Side-chain changes in a minibinder against a Chitinophaga nuclease

The target was a nuclease from Chitinophaga, possibly one domain of it.

Target sequence: MQNHSLLEQLNNQIAGILFYSESEYPLTILEWGVLPAAGVQQKIAALHDVESQVVRSVDAVTFFDQICNPADPNDMPMVANAQRFHELYLFLKENLSDIQVSRVETGTSIPVYITGHQPDGTCIALATTSIES

Starting minibinder: SIPKIISIIIKLRIIPIEIPILEPIIPILMRMLIALKERAEREGASEELMQEIEAPTREVRKLLMKQRRLKQLSKELKEELRREIEEEIRRQ

Predicted structure:
Amino acid sequence: MQNHSLLEQLNNQIAGILFYSESEYPLTILEWGVLPAAGVQQKIAALHDVESQVVRSVDAVTFFDQICNPADPNDMPMVANAQRFHELYLFLKENLSDIQVSRVETGTSIPVYITGHQPDGTCIALATTSIES
Amino acid sequence: SIPKIISIIIKLRIIPIEIPILEPIIPILMRMLIALKERAEREGASEELMQEIEAPTREVRKLLMKQRRLKQLSKELKEELRREIEEEIRRQ
């Protein structure tokens, strides 16, 4: 059971879902190794070669509540996708600690990271992009 | 502060310029595209025809997402403005 890695289960959770914005981006998994939760924003800032104030923390509950509320409840793809994100959030809360959502506020194309920590202190990140014009 | 209040007011004026032409049309277009997709599926439409419906549906979906984002931003700016005005009145 524990030999089905968390990463394999996480891949199943995100397979085929899209982060809806003014574009449709998939989620990808990144392994950042041992990294304190307080260091996540600095890690992201370094990855994007930006100053740390460009990386904005977003309340995770608020972030997922919005995704889980489809913009059109009659659009079956949006509704199904929202349900998958709800399941993803529950999975993250059950299996990872210190769930953080970060946005890289560089313009119209906004990298988004959902990060959490395994019990051994390793950081797992889900990366996607929001297009906001 | 007064400069901050002015900045928020300017942002609030810009948001309605971007929404108003499309706001009533977007839900109508989405309903029409959903109905067209359902009819096409019932009638056994080709993969090519289904893609011709899906492409504009994706574009309307993007407009829905922008509309929702701008409405939410407007709400947040209005609340921030109320707080800034109340703070400014207290200073006087």

Nobody measured binding here, and all the structures and outcomes came from computer prediction.

The first mutant changed the binder's methionine 30 to arginine and glutamine 72 to arginine, and predicted affinity stayed about level. Met30, in helix 1, had rested against the target's Asp75, whereas Arg30 formed a salt bridge with the target's Asp72. In helix 2, Gln72 had lacked a steady partner, and Arg72 reached the target's Gln66. These contacts brought no net benefit, so the starting design remained the parent.

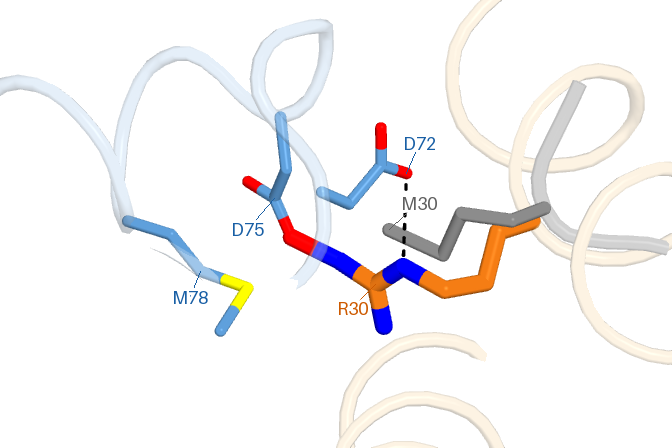
Methionine 30 to arginine near the target's Asp72, Asp75 and Met78, with the old side chain in gray, the new one in orange and target residues in blue. The close-ups each come from a single predicted structure, whose polar contacts are dashed; only those that persist from model to model count as bonds in the text.

Changing arginine 61 to glutamine and leucine 64 to phenylalanine, both in helix 2, made predicted affinity fall sharply. Arg61 had formed salt bridges with the target's Glu24 and Asp75 while lying against Tyr20 and Met78, and Leu64 had touched the target's Ala71. The mutant could not be placed reliably. Lost charge or added bulk could each have been responsible.

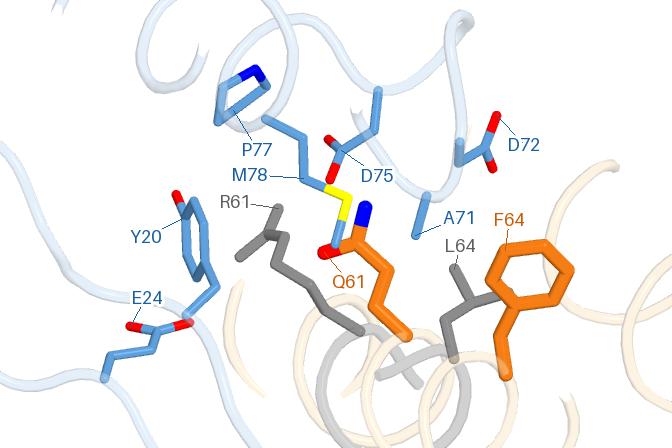
Arginine 61 to glutamine and leucine 64 to phenylalanine, overlaid on the parent's pose near the target's Glu24, Ala71 and Asp75.

With arginine 61 changed to leucine and arginine 69 to glycine, the binder was predicted to bind far more weakly. Arg69, also in helix 2, had paired with the target's Glu22, leaned on Glu132 and hydrogen bonded to the backbone of Ser133. Neither replacement can make a salt bridge, and glycine also tends to destabilize helices. No trustworthy complex emerged, and the two effects could not be separated.

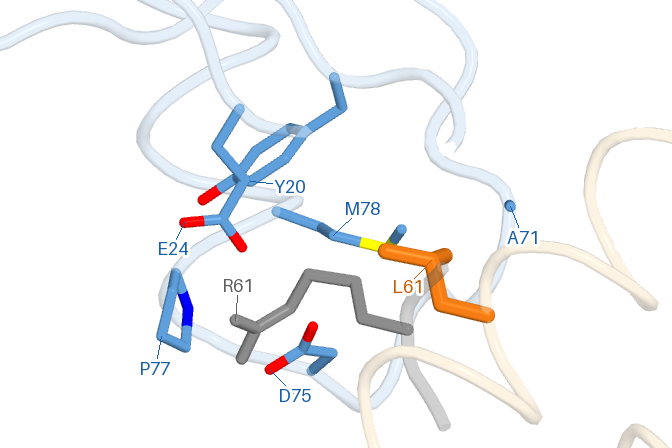
Arginine 61 to leucine, superimposed on the parent's pose beside the target's Tyr20, Glu24, Asp75 and Met78.

Arginine 61 to aspartate, on its own, caused a steep fall in predicted affinity. This put a short, negative side chain where a long, positive one had bridged the target's Glu24 and Asp75. Attraction probably became repulsion, though the binding mode was too uncertain to show it.

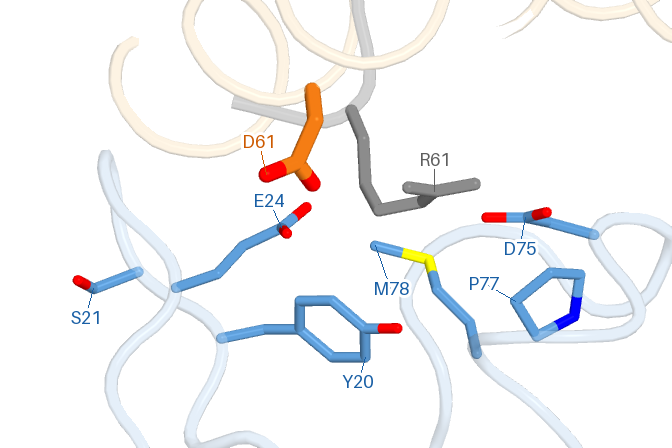
Arginine 61 to aspartate, overlaid on the parent's pose near the target's Tyr20, Glu24 and Asp75.

When methionine 30 was changed to lysine, predicted affinity rose. The methionine's contact with the target's Asp75 gave way to a salt bridge with Asp72, and a flexible cation plausibly suited this acidic loop better than an uncharged chain. Arg30 had made the same bridge without a gain, though alongside another change, and the contacts did not explain the difference. The Lys30 mutant became the parent.

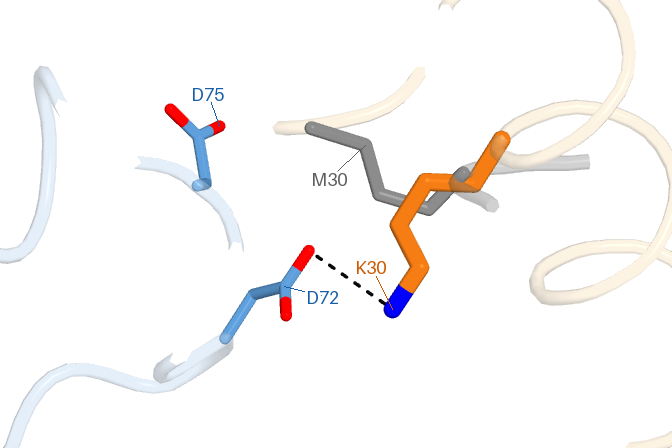
Methionine 30 to lysine beside the target's Asp72 and Asp75.

The mutant carrying arginine 69 to histidine was predicted to bind more weakly than this new parent. His69 still touched the target's Glu132, but the salt bridge to Glu22 and the hydrogen bond to the Ser133 backbone were gone. Histidine is shorter and mostly neutral, which likely accounted for both losses. The binder's Lys30 gained a salt bridge with the target's Asp75, evidently too little to compensate.

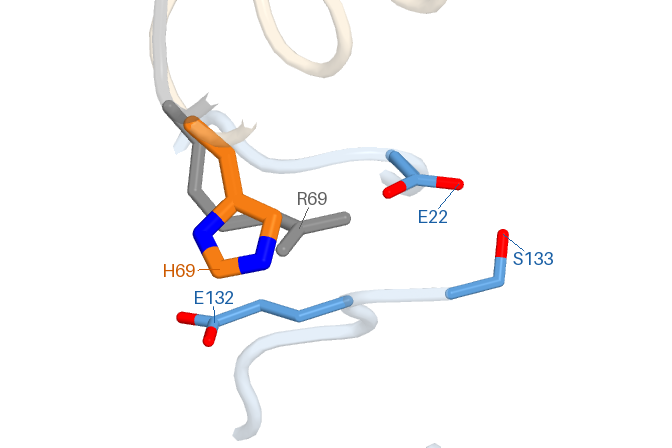
Arginine 69 to histidine near the target's Glu22, Glu132 and Ser133.

Proline 20 to alanine together with glutamine 72 to arginine gave a mutant predicted to bind more tightly. Position 20, in helix 1, had no lasting target contact with either residue. Gln72 had only grazed the target's Gln66, while Arg72 settled against it, and the binder's Arg58 gained a salt bridge with the target's Glu24. Removing a proline may have steadied the helix, or the longer arginine may have helped, but neither change was tested alone. Both were carried forward with Lys30 as the new parent.

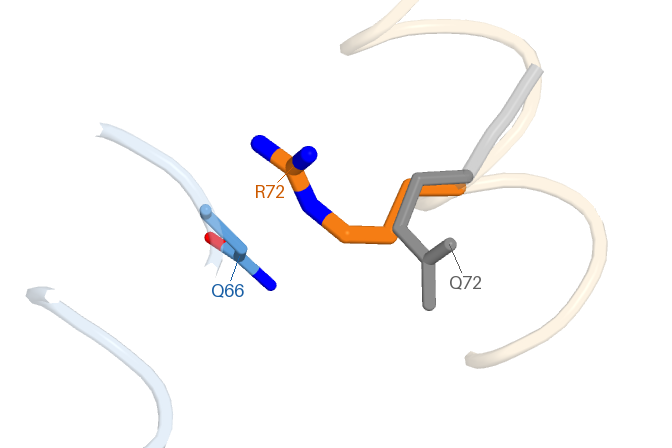
Glutamine 72 to arginine next to the target's Gln66.

Predicted affinity dropped heavily when arginine 61 was changed to glutamine and arginine 69 to leucine. In the parent, Arg61 had paired with the target's Glu24 and Asp75, and Arg69 with Glu22. Neutral replacements presumably left those acids without their partners. No dependable pose was found, and each change's share of the loss was unclear.

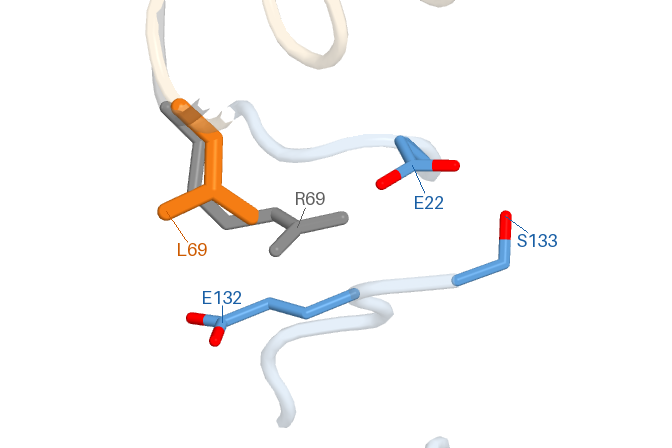
Arginine 69 to leucine, laid over the parent's pose near the target's Glu22, Glu132 and Ser133.

Arginine 61 to asparagine alone also gave a binder predicted to bind much more weakly. Asparagine is polar, but lacks the charge and reach with which Arg61 had engaged the target's Glu24, Asp75 and Met78, and the placement became uncertain. Because asparagine is neutral, repulsion could not be the whole story at this position. Losing the arginine appeared to be enough.

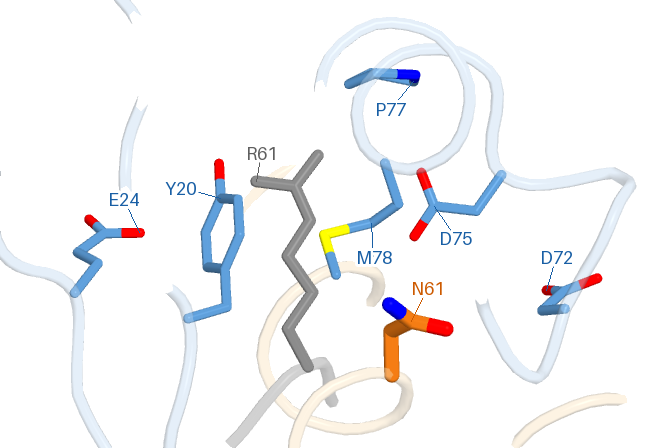
Arginine 61 to asparagine near the target's Glu24, Asp75 and Met78.

Changing arginine 68 to serine and arginine 72 to histidine lowered predicted affinity. Arg68, in helix 2, had hydrogen bonded to the backbone of the target's Gln66 and Asn69 and lain against Ala71. Ser68 merely brushed Ala71, and His72 scarcely reached the target's Gln66. The binder's Arg58 also lost its salt bridge, while its Met65 gained contact with the target's Met78 and its Lys66 bonded to the Ser133 backbone. Serine was probably too short for the arginine's hydrogen bonds, though the loss belonged to the pair of changes.

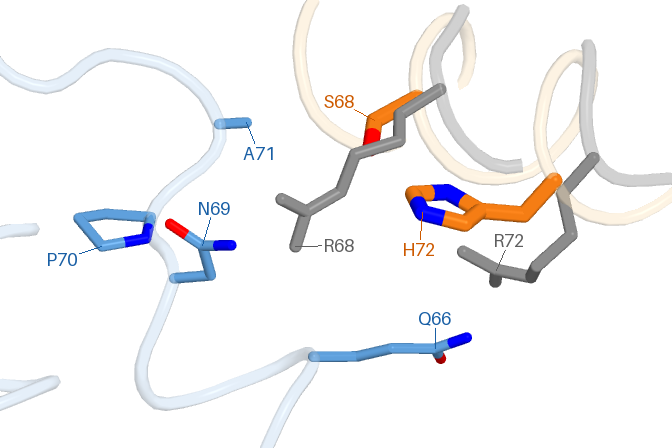
Arginine 68 to serine and arginine 72 to histidine beside the target's Gln66, Asn69, Pro70 and Ala71.

Lysine 62 to tyrosine sent predicted affinity far down. Lys62, in helix 2, had lain against the target's Glu22 without a salt bridge, yet replacing it left the complex without a credible pose. The ring may have crowded the target's loop, or the positive charge may have mattered near so acidic a surface.

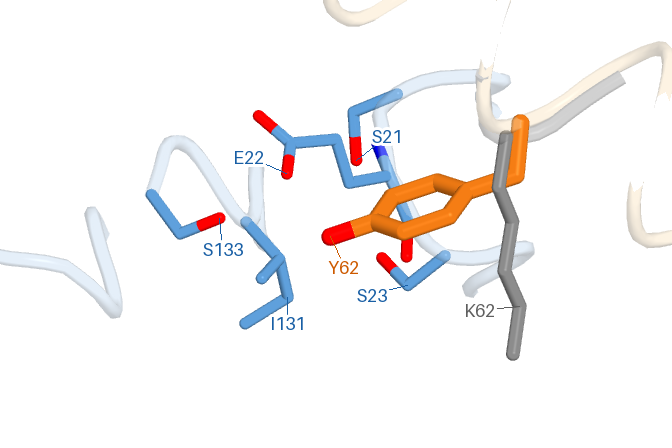
Lysine 62 to tyrosine, overlaid on the parent's pose near the target's Ser21, Glu22 and Ser23.

After arginine 72 was changed to lysine, predicted affinity was essentially unchanged. Lys72 lay against the target's Gln66 much as the arginine had, so the guanidinium group seemed dispensable. The salt bridge from the binder's Arg58 to the target's Glu24 disappeared at no evident cost. The parent kept Arg72.

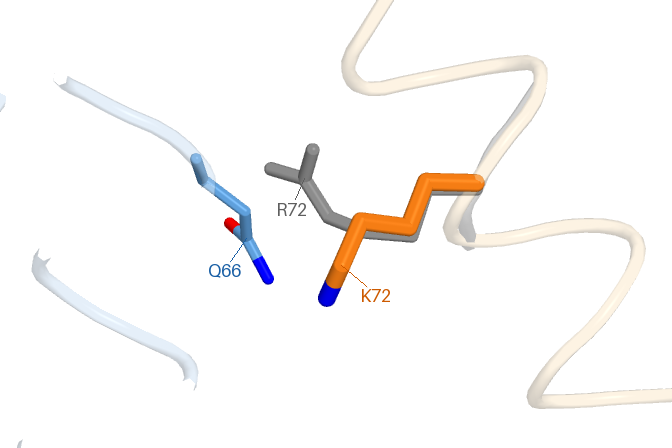
Arginine 72 to lysine next to the target's Gln66.

A mutant combining glutamate 18 to alanine with arginine 69 to phenylalanine was predicted to bind far more weakly. Position 18, in helix 1, had no regular target contact before or after. Phe69, like His69, kept the contact with the target's Glu132 but lost the polar links to Glu22 and Ser133. The binder's Lys66 picked up a salt bridge with Glu22, and its Arg72 left the target's Gln66. Losing Arg69 was the likelier cause, although an indirect effect of Ala18 could not be excluded.

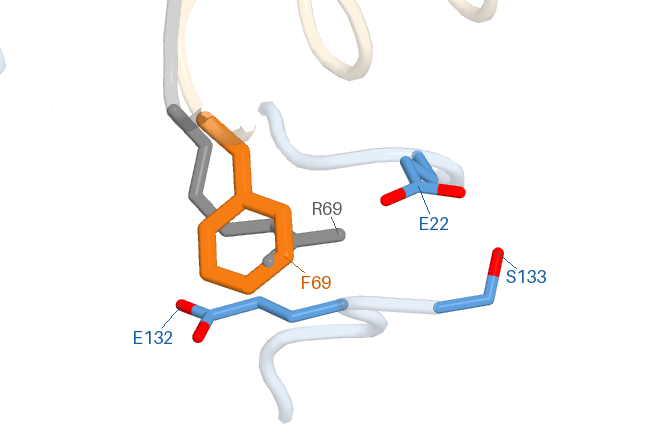
Arginine 69 to phenylalanine near the target's Glu22, Glu132 and Ser133.

Leucine 64 to isoleucine made no appreciable difference to predicted affinity. In this parent Leu64 had rested on the target's Asp72, and Ile64 rested on neighboring Ala71 instead. The binder's Arg72 gained a hydrogen bond to the target's Gln66, while Arg58 lost its salt bridge. A similarly sized aliphatic side chain apparently served equally well, and Leu64 stayed.

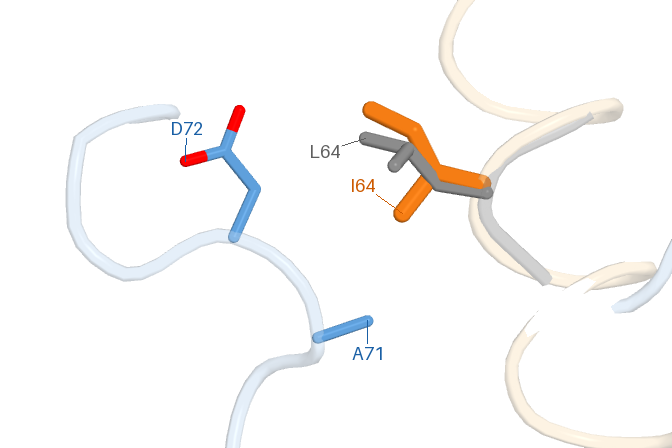
Leucine 64 to isoleucine beside the target's Ala71 and Asp72.

With lysine 66 changed to histidine and arginine 68 to asparagine, predicted affinity fell a long way. Lys66, in helix 2, had touched the target's Glu22 and hydrogen bonded to Ser133, whereas His66 both touched and bonded to Glu22. Asn68 kept contact with the target's Ala71 but, like Ser68, missed the backbone of Gln66 and Asn69. The binder's Leu64 gained contact with Ala71, and Arg58 lost its bridge. The missing backbone bonds and the reduced positive charge may both have contributed.

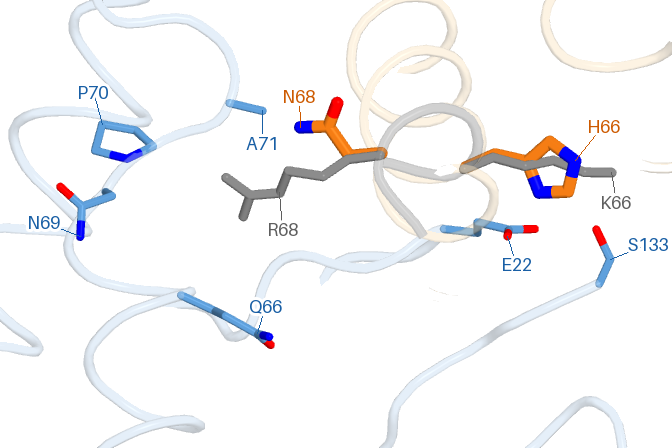
Lysine 66 to histidine and arginine 68 to asparagine near the target's Glu22, Gln66, Asn69 and Ser133.

Arginine 72 to asparagine left predicted affinity about where it was, and the parent was retained. Asn72 hardly touched the target's Gln66, so neither the charge nor the close contact of Arg72 seemed necessary. In hindsight, this pointed toward Ala20 in the earlier gain and Ser68 in the earlier loss, without proving either.

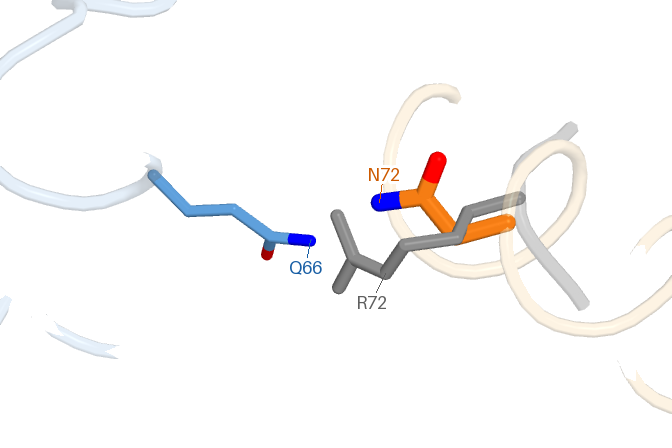
Arginine 72 to asparagine next to the target's Gln66.

Changing lysine 62 to arginine and lysine 66 to glutamate produced a mutant predicted to bind much more weakly. Both lysines had flanked the target's Glu22, with Lys66 also bonding to Ser133, and the mutant had no well-defined binding mode. Arg62 preserved the charge, while Glu66 reversed it beside an acid. That made Glu66 the more natural suspect, but neither was tested separately.

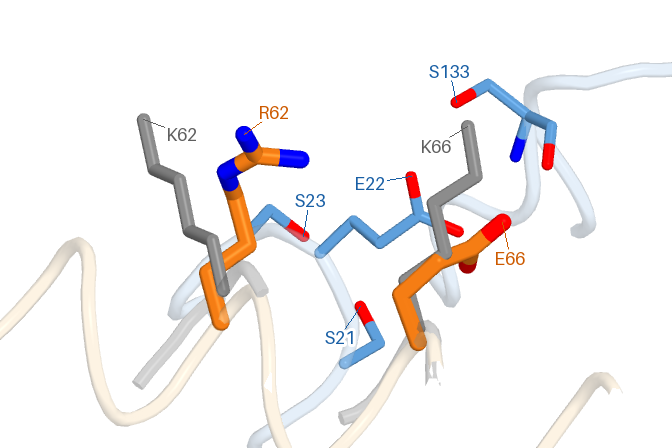
Lysine 62 to arginine and lysine 66 to glutamate, laid over the parent's pose near the target's Ser21, Glu22, Ser23 and Ser133.

The best design overall carried proline 20 to alanine, methionine 30 to lysine and glutamine 72 to arginine. It was predicted to bind far more tightly than the starting design, with a confidently modelled interface.

Final minibinder: SIPKIISIIIKLRIIPIEIAILEPIIPILKRMLIALKERAEREGASEELMQEIEAPTREVRKLLMKQRRLKRLSKELKEELRREIEEEIRRQ

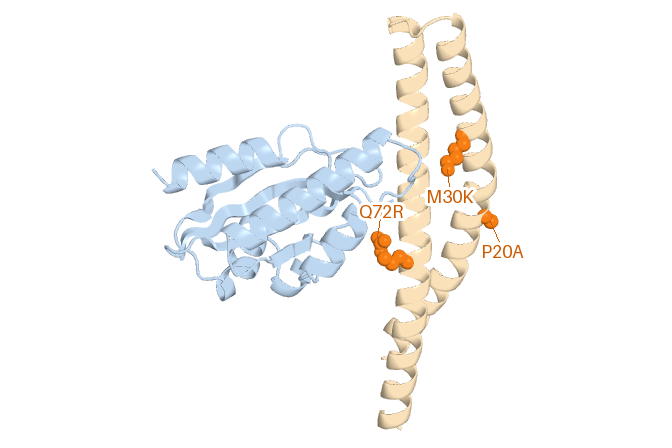
The whole final complex, with the target in pale blue, the binder in pale orange and the side chains that differ from the start as orange spheres.

Overall, the predictions favored long, positive side chains along helix 2, facing the target's acidic loops. The clearest preferences were for binder Arg61, bridging the target's Glu24 and Asp75, and binder Arg69, linking Glu22 to the Ser133 backbone. They also favored Lys62 beside the target's Glu22 and, in helix 1, Lys30 opposite Asp72. Keeping the binder's Arg68 for backbone hydrogen bonds and Lys66 for the target's Ser133 looked sensible, though that evidence came from paired changes.

Binder position 64 accepted leucine or isoleucine, and position 72 accepted arginine, lysine or asparagine. Ala20 may have helped through the fold, and Met65, against the target's Tyr20 and Ser21, was never varied. The predictions argued against shortening or neutralizing the binder's arginines at 61, 68 and 69, putting aromatic rings at 62 or 69, and placing an acid at 61 or, probably, 66.